# Antibody Fv edits against a Pseudomonas carrier domain-containing protein

The target was a carrier domain-containing protein from Pseudomonas.

Target sequence: MLEDTLKADITADYTAWIEEALENPVAQDENFLDVGGNSMIALELNKRLRKKYDIEVSIEKLFNKSIADAINHSLNQ

Starting Fv, numbered sequentially along each chain (H: heavy, L: light; target residues unprefixed): VH: QVQLQQSGAELVKPGASVKLSCKASGYTFTEHKINWVRQRPEQGLEWIGWIRPGDGDTQYNEKFKGKATLTTDTSSSTAYMQLSRLTSEDSAVYFCARRYYLGLFDYWGQGTLVTVSA VL: DIVMTQSPATLSVTPGDRVSLSCRASQSVRAWLHWYQQKSHESPRLLIKYASTLMSGIPSRFSGSGSGSDFTLSINSVEPEDVGVYYCQNVYEEPFTFGAGTKLELK

Predicted starting complex, target first:
Amino acid sequence: MLEDTLKADITADYTAWIEEALENPVAQDENFLDVGGNSMIALELNKRLRKKYDIEVSIEKLFNKSIADAINHSLNQ
Amino acid sequence: QVQLQQSGAELVKPGASVKLSCKASGYTFTEHKINWVRQRPEQGLEWIGWIRPGDGDTQYNEKFKGKATLTTDTSSSTAYMQLSRLTSEDSAVYFCARRYYLGLFDYWGQGTLVTVSA
Amino acid sequence: DIVMTQSPATLSVTPGDRVSLSCRASQSVRAWLHWYQQKSHESPRLLIKYASTLMSGIPSRFSGSGSGSDFTLSINSVEPEDVGVYYCQNVYEEPFTFGAGTKLELK
Repeated sequence: MLEDTLKADITADYTAWIEEALENPVAQDENFLDVGGNSMIALELNKRLRKKYDIEVSIEKLFNKSIADAINHSLNQ
Repeated sequence: QVQLQQSGAELVKPGASVKLSCKASGYTFTEHKINWVRQRPEQGLEWIGWIRPGDGDTQYNEKFKGKATLTTDTSSSTAYMQLSRLTSEDSAVYFCARRYYLGLFDYWGQGTLVTVSA
Repeated sequence: DIVMTQSPATLSVTPGDRVSLSCRASQSVRAWLHWYQQKSHESPRLLIKYASTLMSGIPSRFSGSGSGSDFTLSINSVEPEDVGVYYCQNVYEEPFTFGAGTKLELK
């Protein structure tokens, strides 16, 4: 199991990357599509995740769950 | 069991190039990045860069751009580092290491000594 | 680049001593820090991942603590086989810089 501290760091970075892409504040409990995300942004975020953390997020979970839940799912696989 | 087997020692002249190899076994080569690290005599460890074998993506420490070039041959599960325009300051032991999830360098090769001598 | 500063450069100890090795980062690396041991003529061996998590097979006398920019590797009772150089590594952001190392030697 990944420590909660590491999960929080990854989730914070991911949320910040979404804010960077959308140029708007985003909360972790919001849904990616609801805040203006799209498939192109999702693919770019996965490039960043693979580069920095060697992981990726399921796009299905990202579209259907909160941002935090999508990250948590990927870290528990 | 995971192993990284590096090529043998190199003795080269200033200005030359050398290509070092790192053969991986015991895991799916394309699933993990290979990192390279330099250790000069009486000095610590310096991160050179990584290559992702699946798509060939690379990232370099800026101080090694133009010095080091990372490639792979996925059919032989081998990563390569070419060092160019060698000087005596490039004399060092060069390690390859597997990069696991979340930045973990879990398996290291035995190192390759490169000696640059006039 | 994040600069990792290790102290002391050399630590002379007697078996059984409790020792602490310091690693300081020039900016926060949160918990994204690894510790390595390198014995003479060997490749580095990962001891502690993510500041405080002991790698499998590493003796329990080793421990890591700290977060942010100030980290400590502790050995609660040094054994003769612990002789070597200890490195910390930033894995928070590239370049993944290492400290200059602390050499642990007997007496």

All structures and binding outcomes here were computed, not measured.

## The heavy chain from R50 to the target's C-terminus

Trial 1 applied H:K33R + H:R52V + H:G103T + L:S52D to the starting design, the first template. H:K33 had hydrogen-bonded to the R50 and K51 backbone and salt-bridged D54. H:R52 had sat near the like-charged R50, H:G103 had bonded to D54 through its backbone, and L:S52 had grazed E3. Versus the template, the variant was predicted to bind about equally well. H:R33 kept the lysine's bonds but approached R50, while H:V52 made no lasting contact. H:T103 only brushed K52 and L:D52 only L2, and H:R99 lost its salt bridge to D54. Gains and losses may have cancelled, and the template stayed.

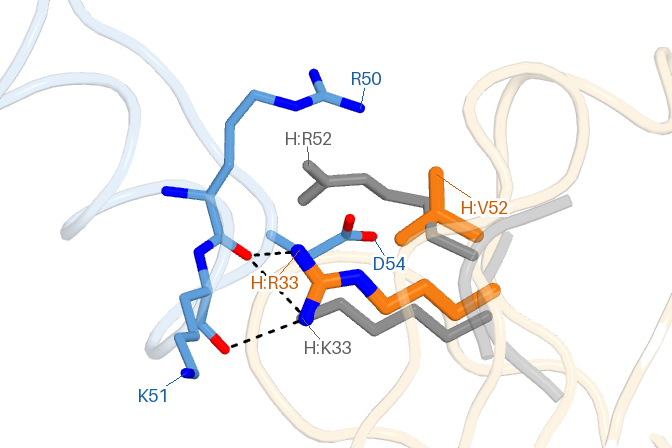
H:K33R and H:R52V near R50, K51 and D54, with old side chains gray, new ones orange and target residues blue. Throughout, dashed lines are the polar contacts of just the one model drawn; some don't hold up in repeat predictions, and the text doesn't count them.

Trial 2 made H:Y101R in CDR-H3, where the tyrosine had rested against D54. Predicted binding went up, and the variant became the template. The arginine lay against I55 and hydrogen-bonded to the backbone of S74 and Q77. H:D57 also gained a salt bridge to K51, and H:L102 reached L75. A long, flexible hydrogen-bond donor probably suited the backbone carbonyls at the end of the target's last helix.

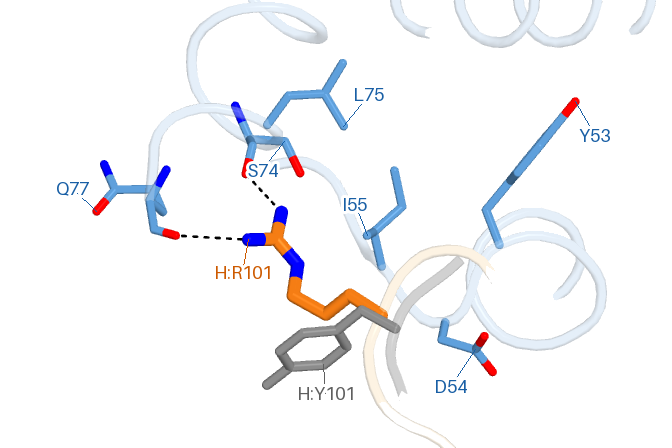
H:Y101R with D54, I55, S74, L75 and Q77.

Trial 3 introduced H:D57Y, replacing the CDR-H2 aspartate paired with K51. Under this edit, modelled affinity moved downward. The tyrosine merely skimmed K51, while H:W50 came off K51 and H:L102 off I10. The negative charge had probably helped hold the lysine in place.

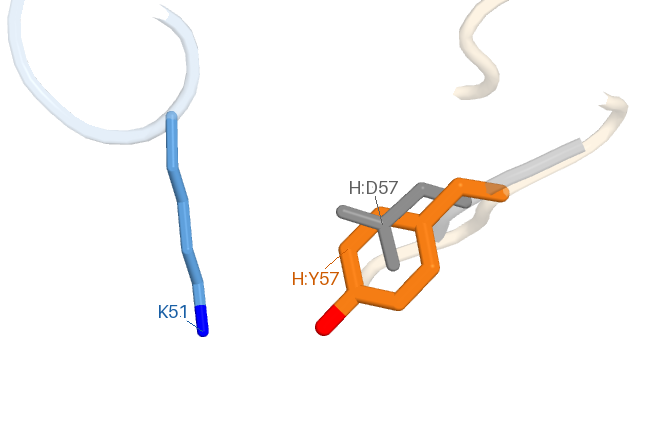
H:D57Y beside K51.

Trial 4 tested H:R101V, at the arginine that touched I55, S74 and Q77. Modelling suggested that the binder lost much of its affinity, and no reliable complex emerged. Valine presumably lacked both the reach and the side-chain donors needed to engage the target's C-terminus.

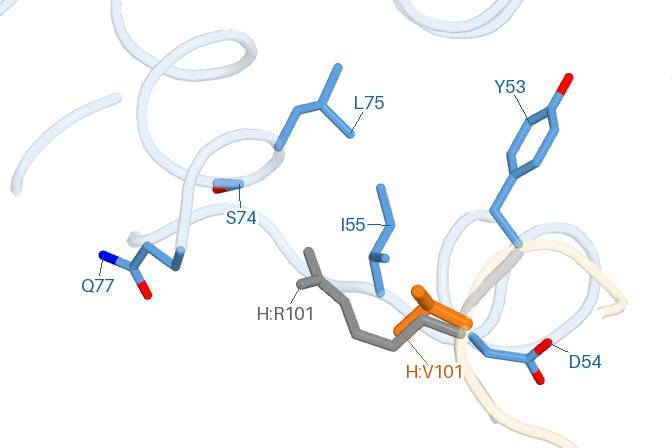
H:R101V with I55, S74, Q77 and neighbouring target residues.

## The hydrophobic patch and CDR-H3

Trial 5 made L:Y50R in CDR-L2, where the tyrosine had leaned on L6. So edited, the binder was expected to bind far less strongly. The arginine still met L6, but H:L102 lost contact with I10 and Y53. A flexible, charged chain was probably a poor substitute for a ring bordering this hydrophobic patch.

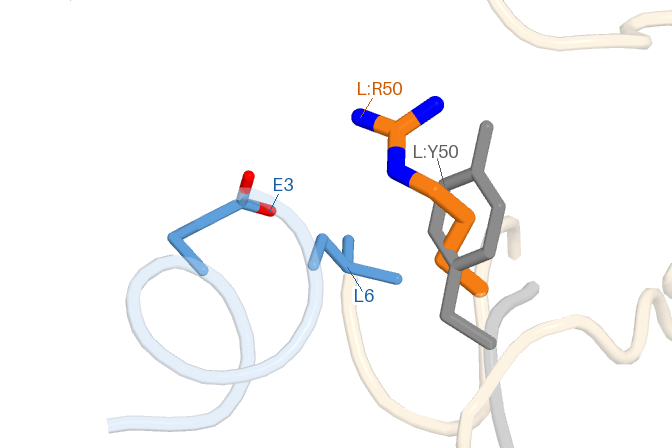
L:Y50R near E3 and L6.

Trial 6 introduced H:G103E, at the glycine whose backbone bonded to D54. The prediction placed it far below the template. The glutamate only grazed K52 and Y53, and the backbone bond disappeared. H:K33 and H:R101 settled against D54, while H:R99 stopped pressing on it and H:L102 left I10. Threonine had also lost this bond in trial 1 without a net penalty, so an acid close to D54 may have been the greater problem.

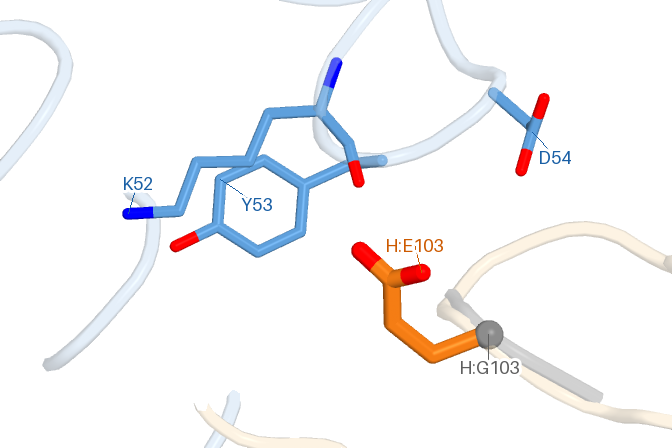
H:G103E with K52, Y53 and D54.

Trial 7 combined H:R101Y + H:L102F + L:A31N + L:S52R. H:R101 had engaged I55, S74 and Q77. H:L102 had nestled among I10, Y53, I55 and L75, bonding backbone to backbone with Y53. L:A31 had brushed T5 and L6, and L:S52 had made no stable contact. Versus the template, this was predicted to be a much weaker binder, with no dependable binding geometry. Losing the arginine or crowding the leucine's pocket could have contributed, but the trial separated none of the edits.

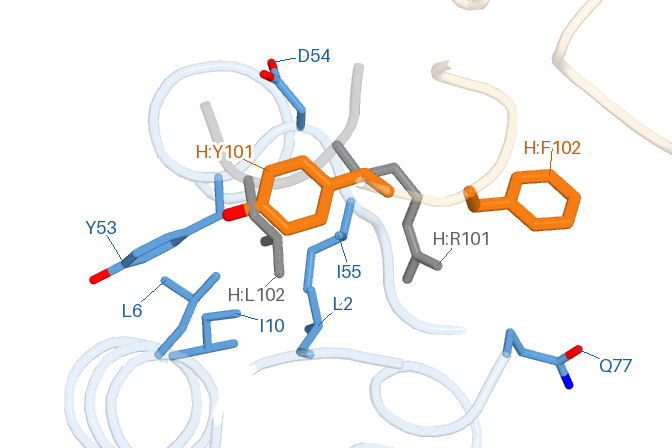
H:R101Y and H:L102F with L6, I10, Y53, D54, I55 and Q77.

Trial 8 made H:Y100V, at a CDR-H3 residue that hardly touched D54. Computed binding rose, and the edit was carried forward. The valine was just as peripheral, although H:K33 now lay against D54. The contacts explained little, so any benefit was probably indirect.

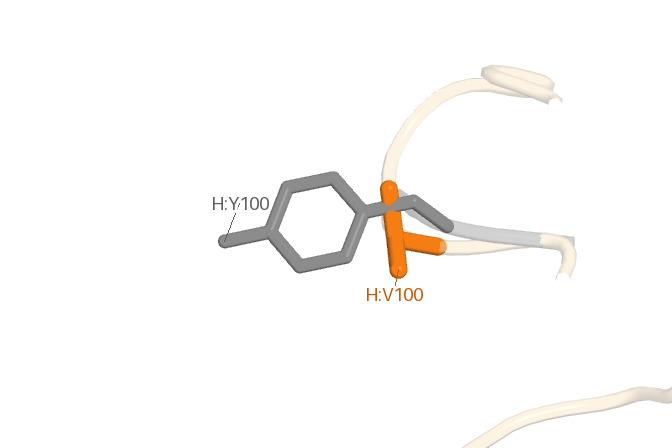
H:Y100V, with no target residue close enough to draw.

Trial 9 applied L:Y50R to this template, again replacing the ring on L6. Modelled affinity moved sharply downward. The arginine kept touching L6, and H:R99 gained a bond to the K51 backbone. However, H:L102 left I10, H:D57 lost its K51 salt bridge, and H:K33 eased away from D54. The repeated loss at I10 suggested that the tyrosine helped seat CDR-H3.

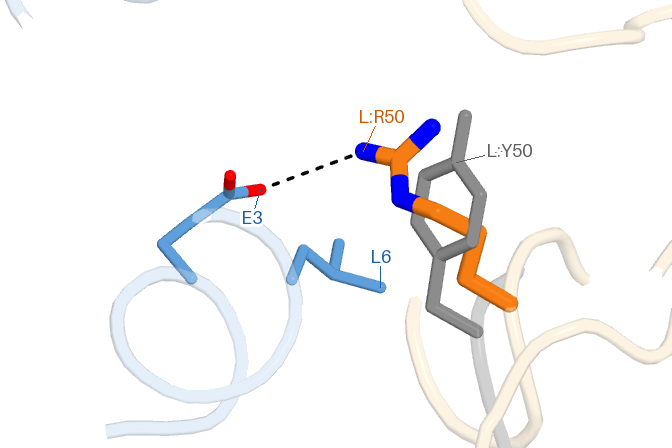
L:Y50R beside E3 and L6.

Trial 10 tested H:F105L, at a CDR-H3 position with no persistent target contact. Modelling suggested that the binder lost affinity. The leucine made no lasting contact either, yet H:L102 slipped from I10 and I55. The phenylalanine may have braced the loop from its base.

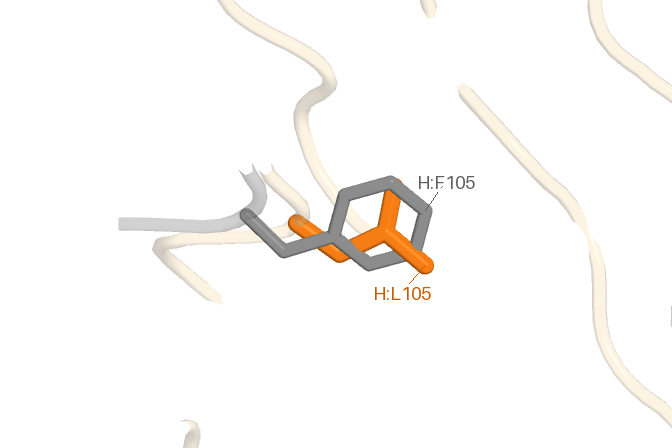
H:F105L, with no target residue within drawing range.

Trial 11 made H:R101Y alone, where the arginine had lain on I55 and bonded to the S74 backbone. With this edit, the binder was expected to bind far less strongly. Tyrosine kept the I55 contact but not the hydrogen bond. H:W50 and H:D57 both released K51, and H:K33 no longer pressed on D54. Covering I55 was apparently not enough without the arginine's polar tip.

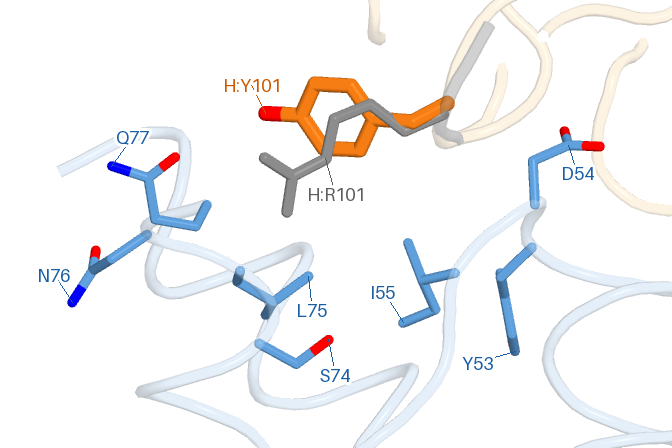
H:R101Y with I55, S74, Q77 and nearby target residues.

## The R50–D54 stretch and surrounding loops

Trial 12 introduced H:K33I in CDR-H1, where the lysine had bonded to the R50 and K51 backbone and both touched and salt-bridged D54. Its computed binding fell far below the template's. Isoleucine scarcely reached D54. H:R52 picked up a bond to the R50 backbone, but H:D57 lost K51 and H:L102 lost I10. Since arginine had preserved the lysine's bonds in trial 1, this site probably needed a long cation to serve both the helix-end carbonyls and the aspartate.

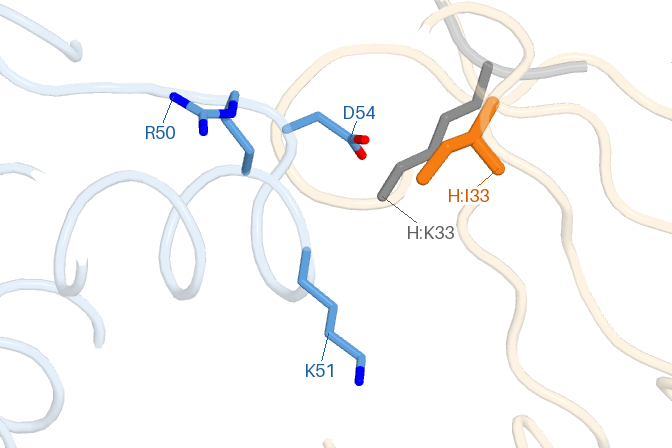
H:K33I with R50, K51 and D54.

Trial 13 combined H:I34M + H:V100K + H:R101Y + L:T53A. H:I34 had had no regular target contact, H:V100 had grazed D54, H:R101 had held I55 and S74, and L:T53 had brushed E3. Versus the template, the variant was predicted to be a far weaker binder, and its placement on the target was uncertain. H:R101Y had been costly alone and was a plausible cause, leaving the other edits unresolved.

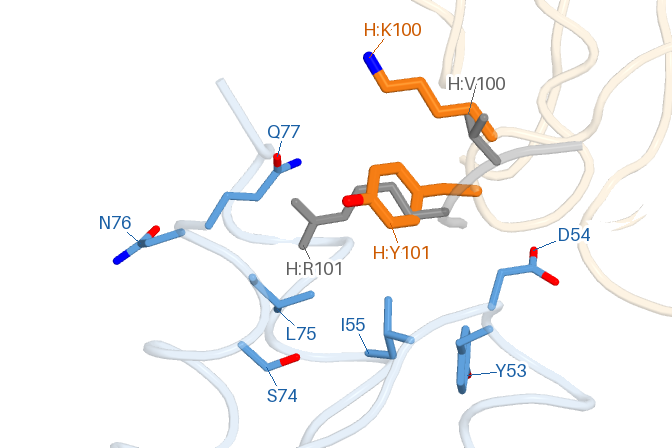
H:R101Y and H:V100K, laid onto the earlier design's pose, with D54, I55, S74 and Q77.

Trial 14 applied H:H32D + H:R52Y + H:G54A + H:V100Y. H:H32 and H:G54 had made no sustained target contact, H:R52 had faced the like-charged R50, and H:V100 had skimmed D54. Predicted binding went up, and this variant became the template. H:Y52 lay against R50, the other new residues added no contacts, and H:K33 no longer pressed on D54 but kept its salt bridge. Replacing repulsion with a ring against arginine plausibly helped, though no edit was isolated. The return of H:Y100 showed that valine was not essential there.

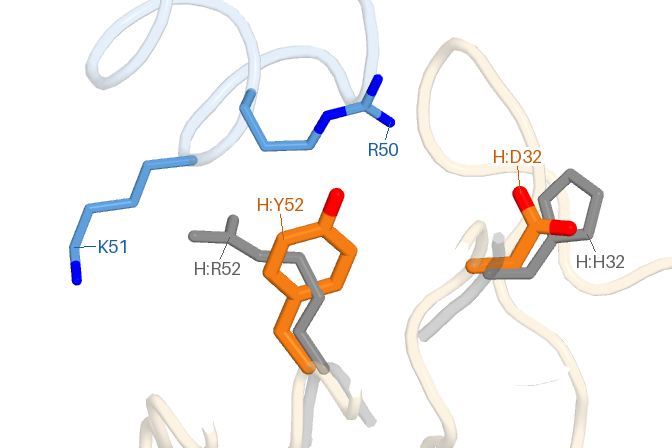
H:R52Y and H:H32D with R50 and K51.

Trial 15 made L:F96W, at a CDR-L3 residue without a stable target contact. Under this edit, modelled affinity moved downward. Tryptophan made no lasting contact either. H:R99 bonded to the K52 backbone and L:E93 formed a salt bridge with K52, but H:K33 lost its bond to the K51 backbone. The larger ring may have nudged neighbouring loops, although the contacts did not clearly explain the decline.

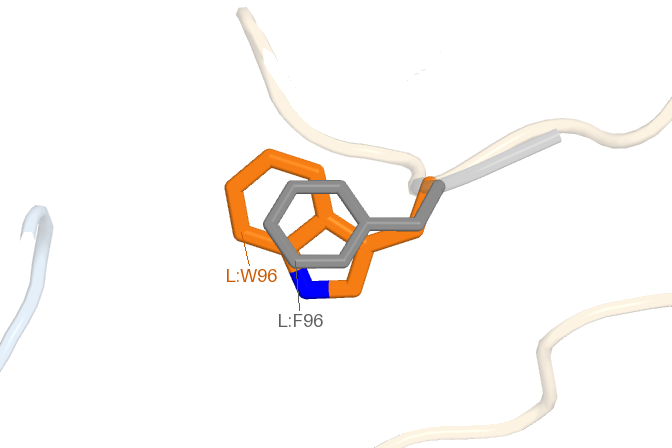
L:F96W, with no target residue near enough to draw.

Trial 16 tested H:R99H, at the CDR-H3 arginine that rested on and salt-bridged D54. Modelling suggested a loss of affinity. Histidine offered D54 a hydrogen bond instead, H:R101 bonded to the Q77 backbone, and H:L102 formed a backbone bond to D54. These additions apparently did not make up for the lost charge pair.

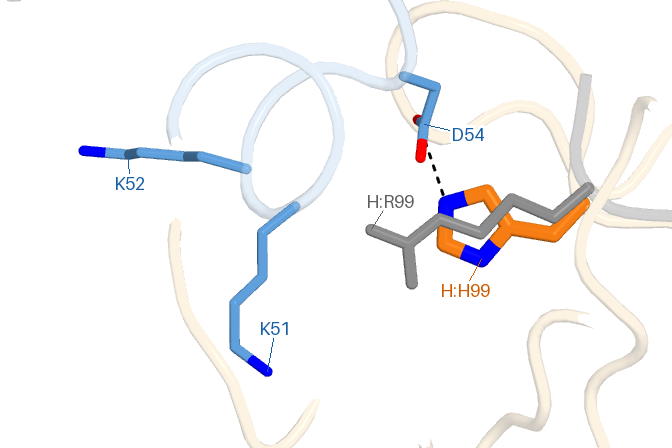
H:R99H with K51, K52 and D54.

## What the target wanted from a binder

The best design came from trial 14 and differed from the start by H:H32D + H:R52Y + H:G54A + H:Y101R. It was predicted to bind far better than the start, with a confidently modelled interface.

Final sequence: VH: QVQLQQSGAELVKPGASVKLSCKASGYTFTEDKINWVRQRPEQGLEWIGWIYPADGDTQYNEKFKGKATLTTDTSSSTAYMQLSRLTSEDSAVYFCARRYRLGLFDYWGQGTLVTVSA VL: DIVMTQSPATLSVTPGDRVSLSCRASQSVRAWLHWYQQKSHESPRLLIKYASTLMSGIPSRFSGSGSGSDFTLSINSVEPEDVGVYYCQNVYEEPFTFGAGTKLELK

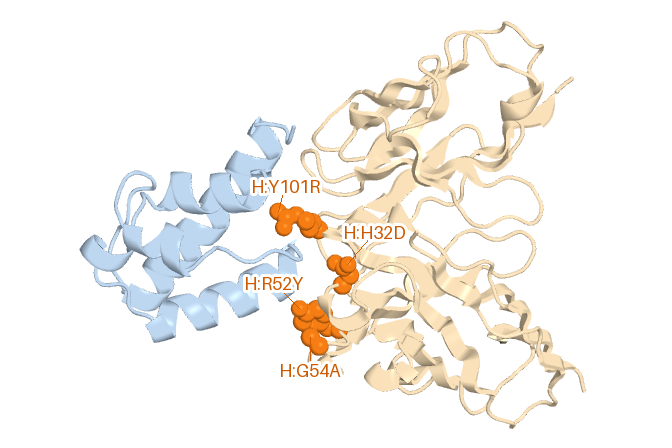
The final complex, with the target pale blue, the binder pale orange and side chains that differ from the start as orange spheres.

The predictions favored long cations at H:K33 and H:R99 around D54, and arginine at H:101 to span I55 and reach the S74 backbone. They favored an acid at H:57 for K51, beside the H:W50 ring, and more tentatively tyrosine at H:52 against R50. On the hydrophobic patch, H:L102 sat among I10, Y53, I55 and L75, with the aromatic L:Y50 on L6. L:W32 covered that patch and joined L:R30 in holding D9, though neither was varied.

The predictions argued against losing the charges at H:33, H:57, H:99 or H:101, and against putting arginine at L:50 or glutamate in place of H:G103. They also favored leaving H:F105 and L:F96 intact, although neither steadily touched the target.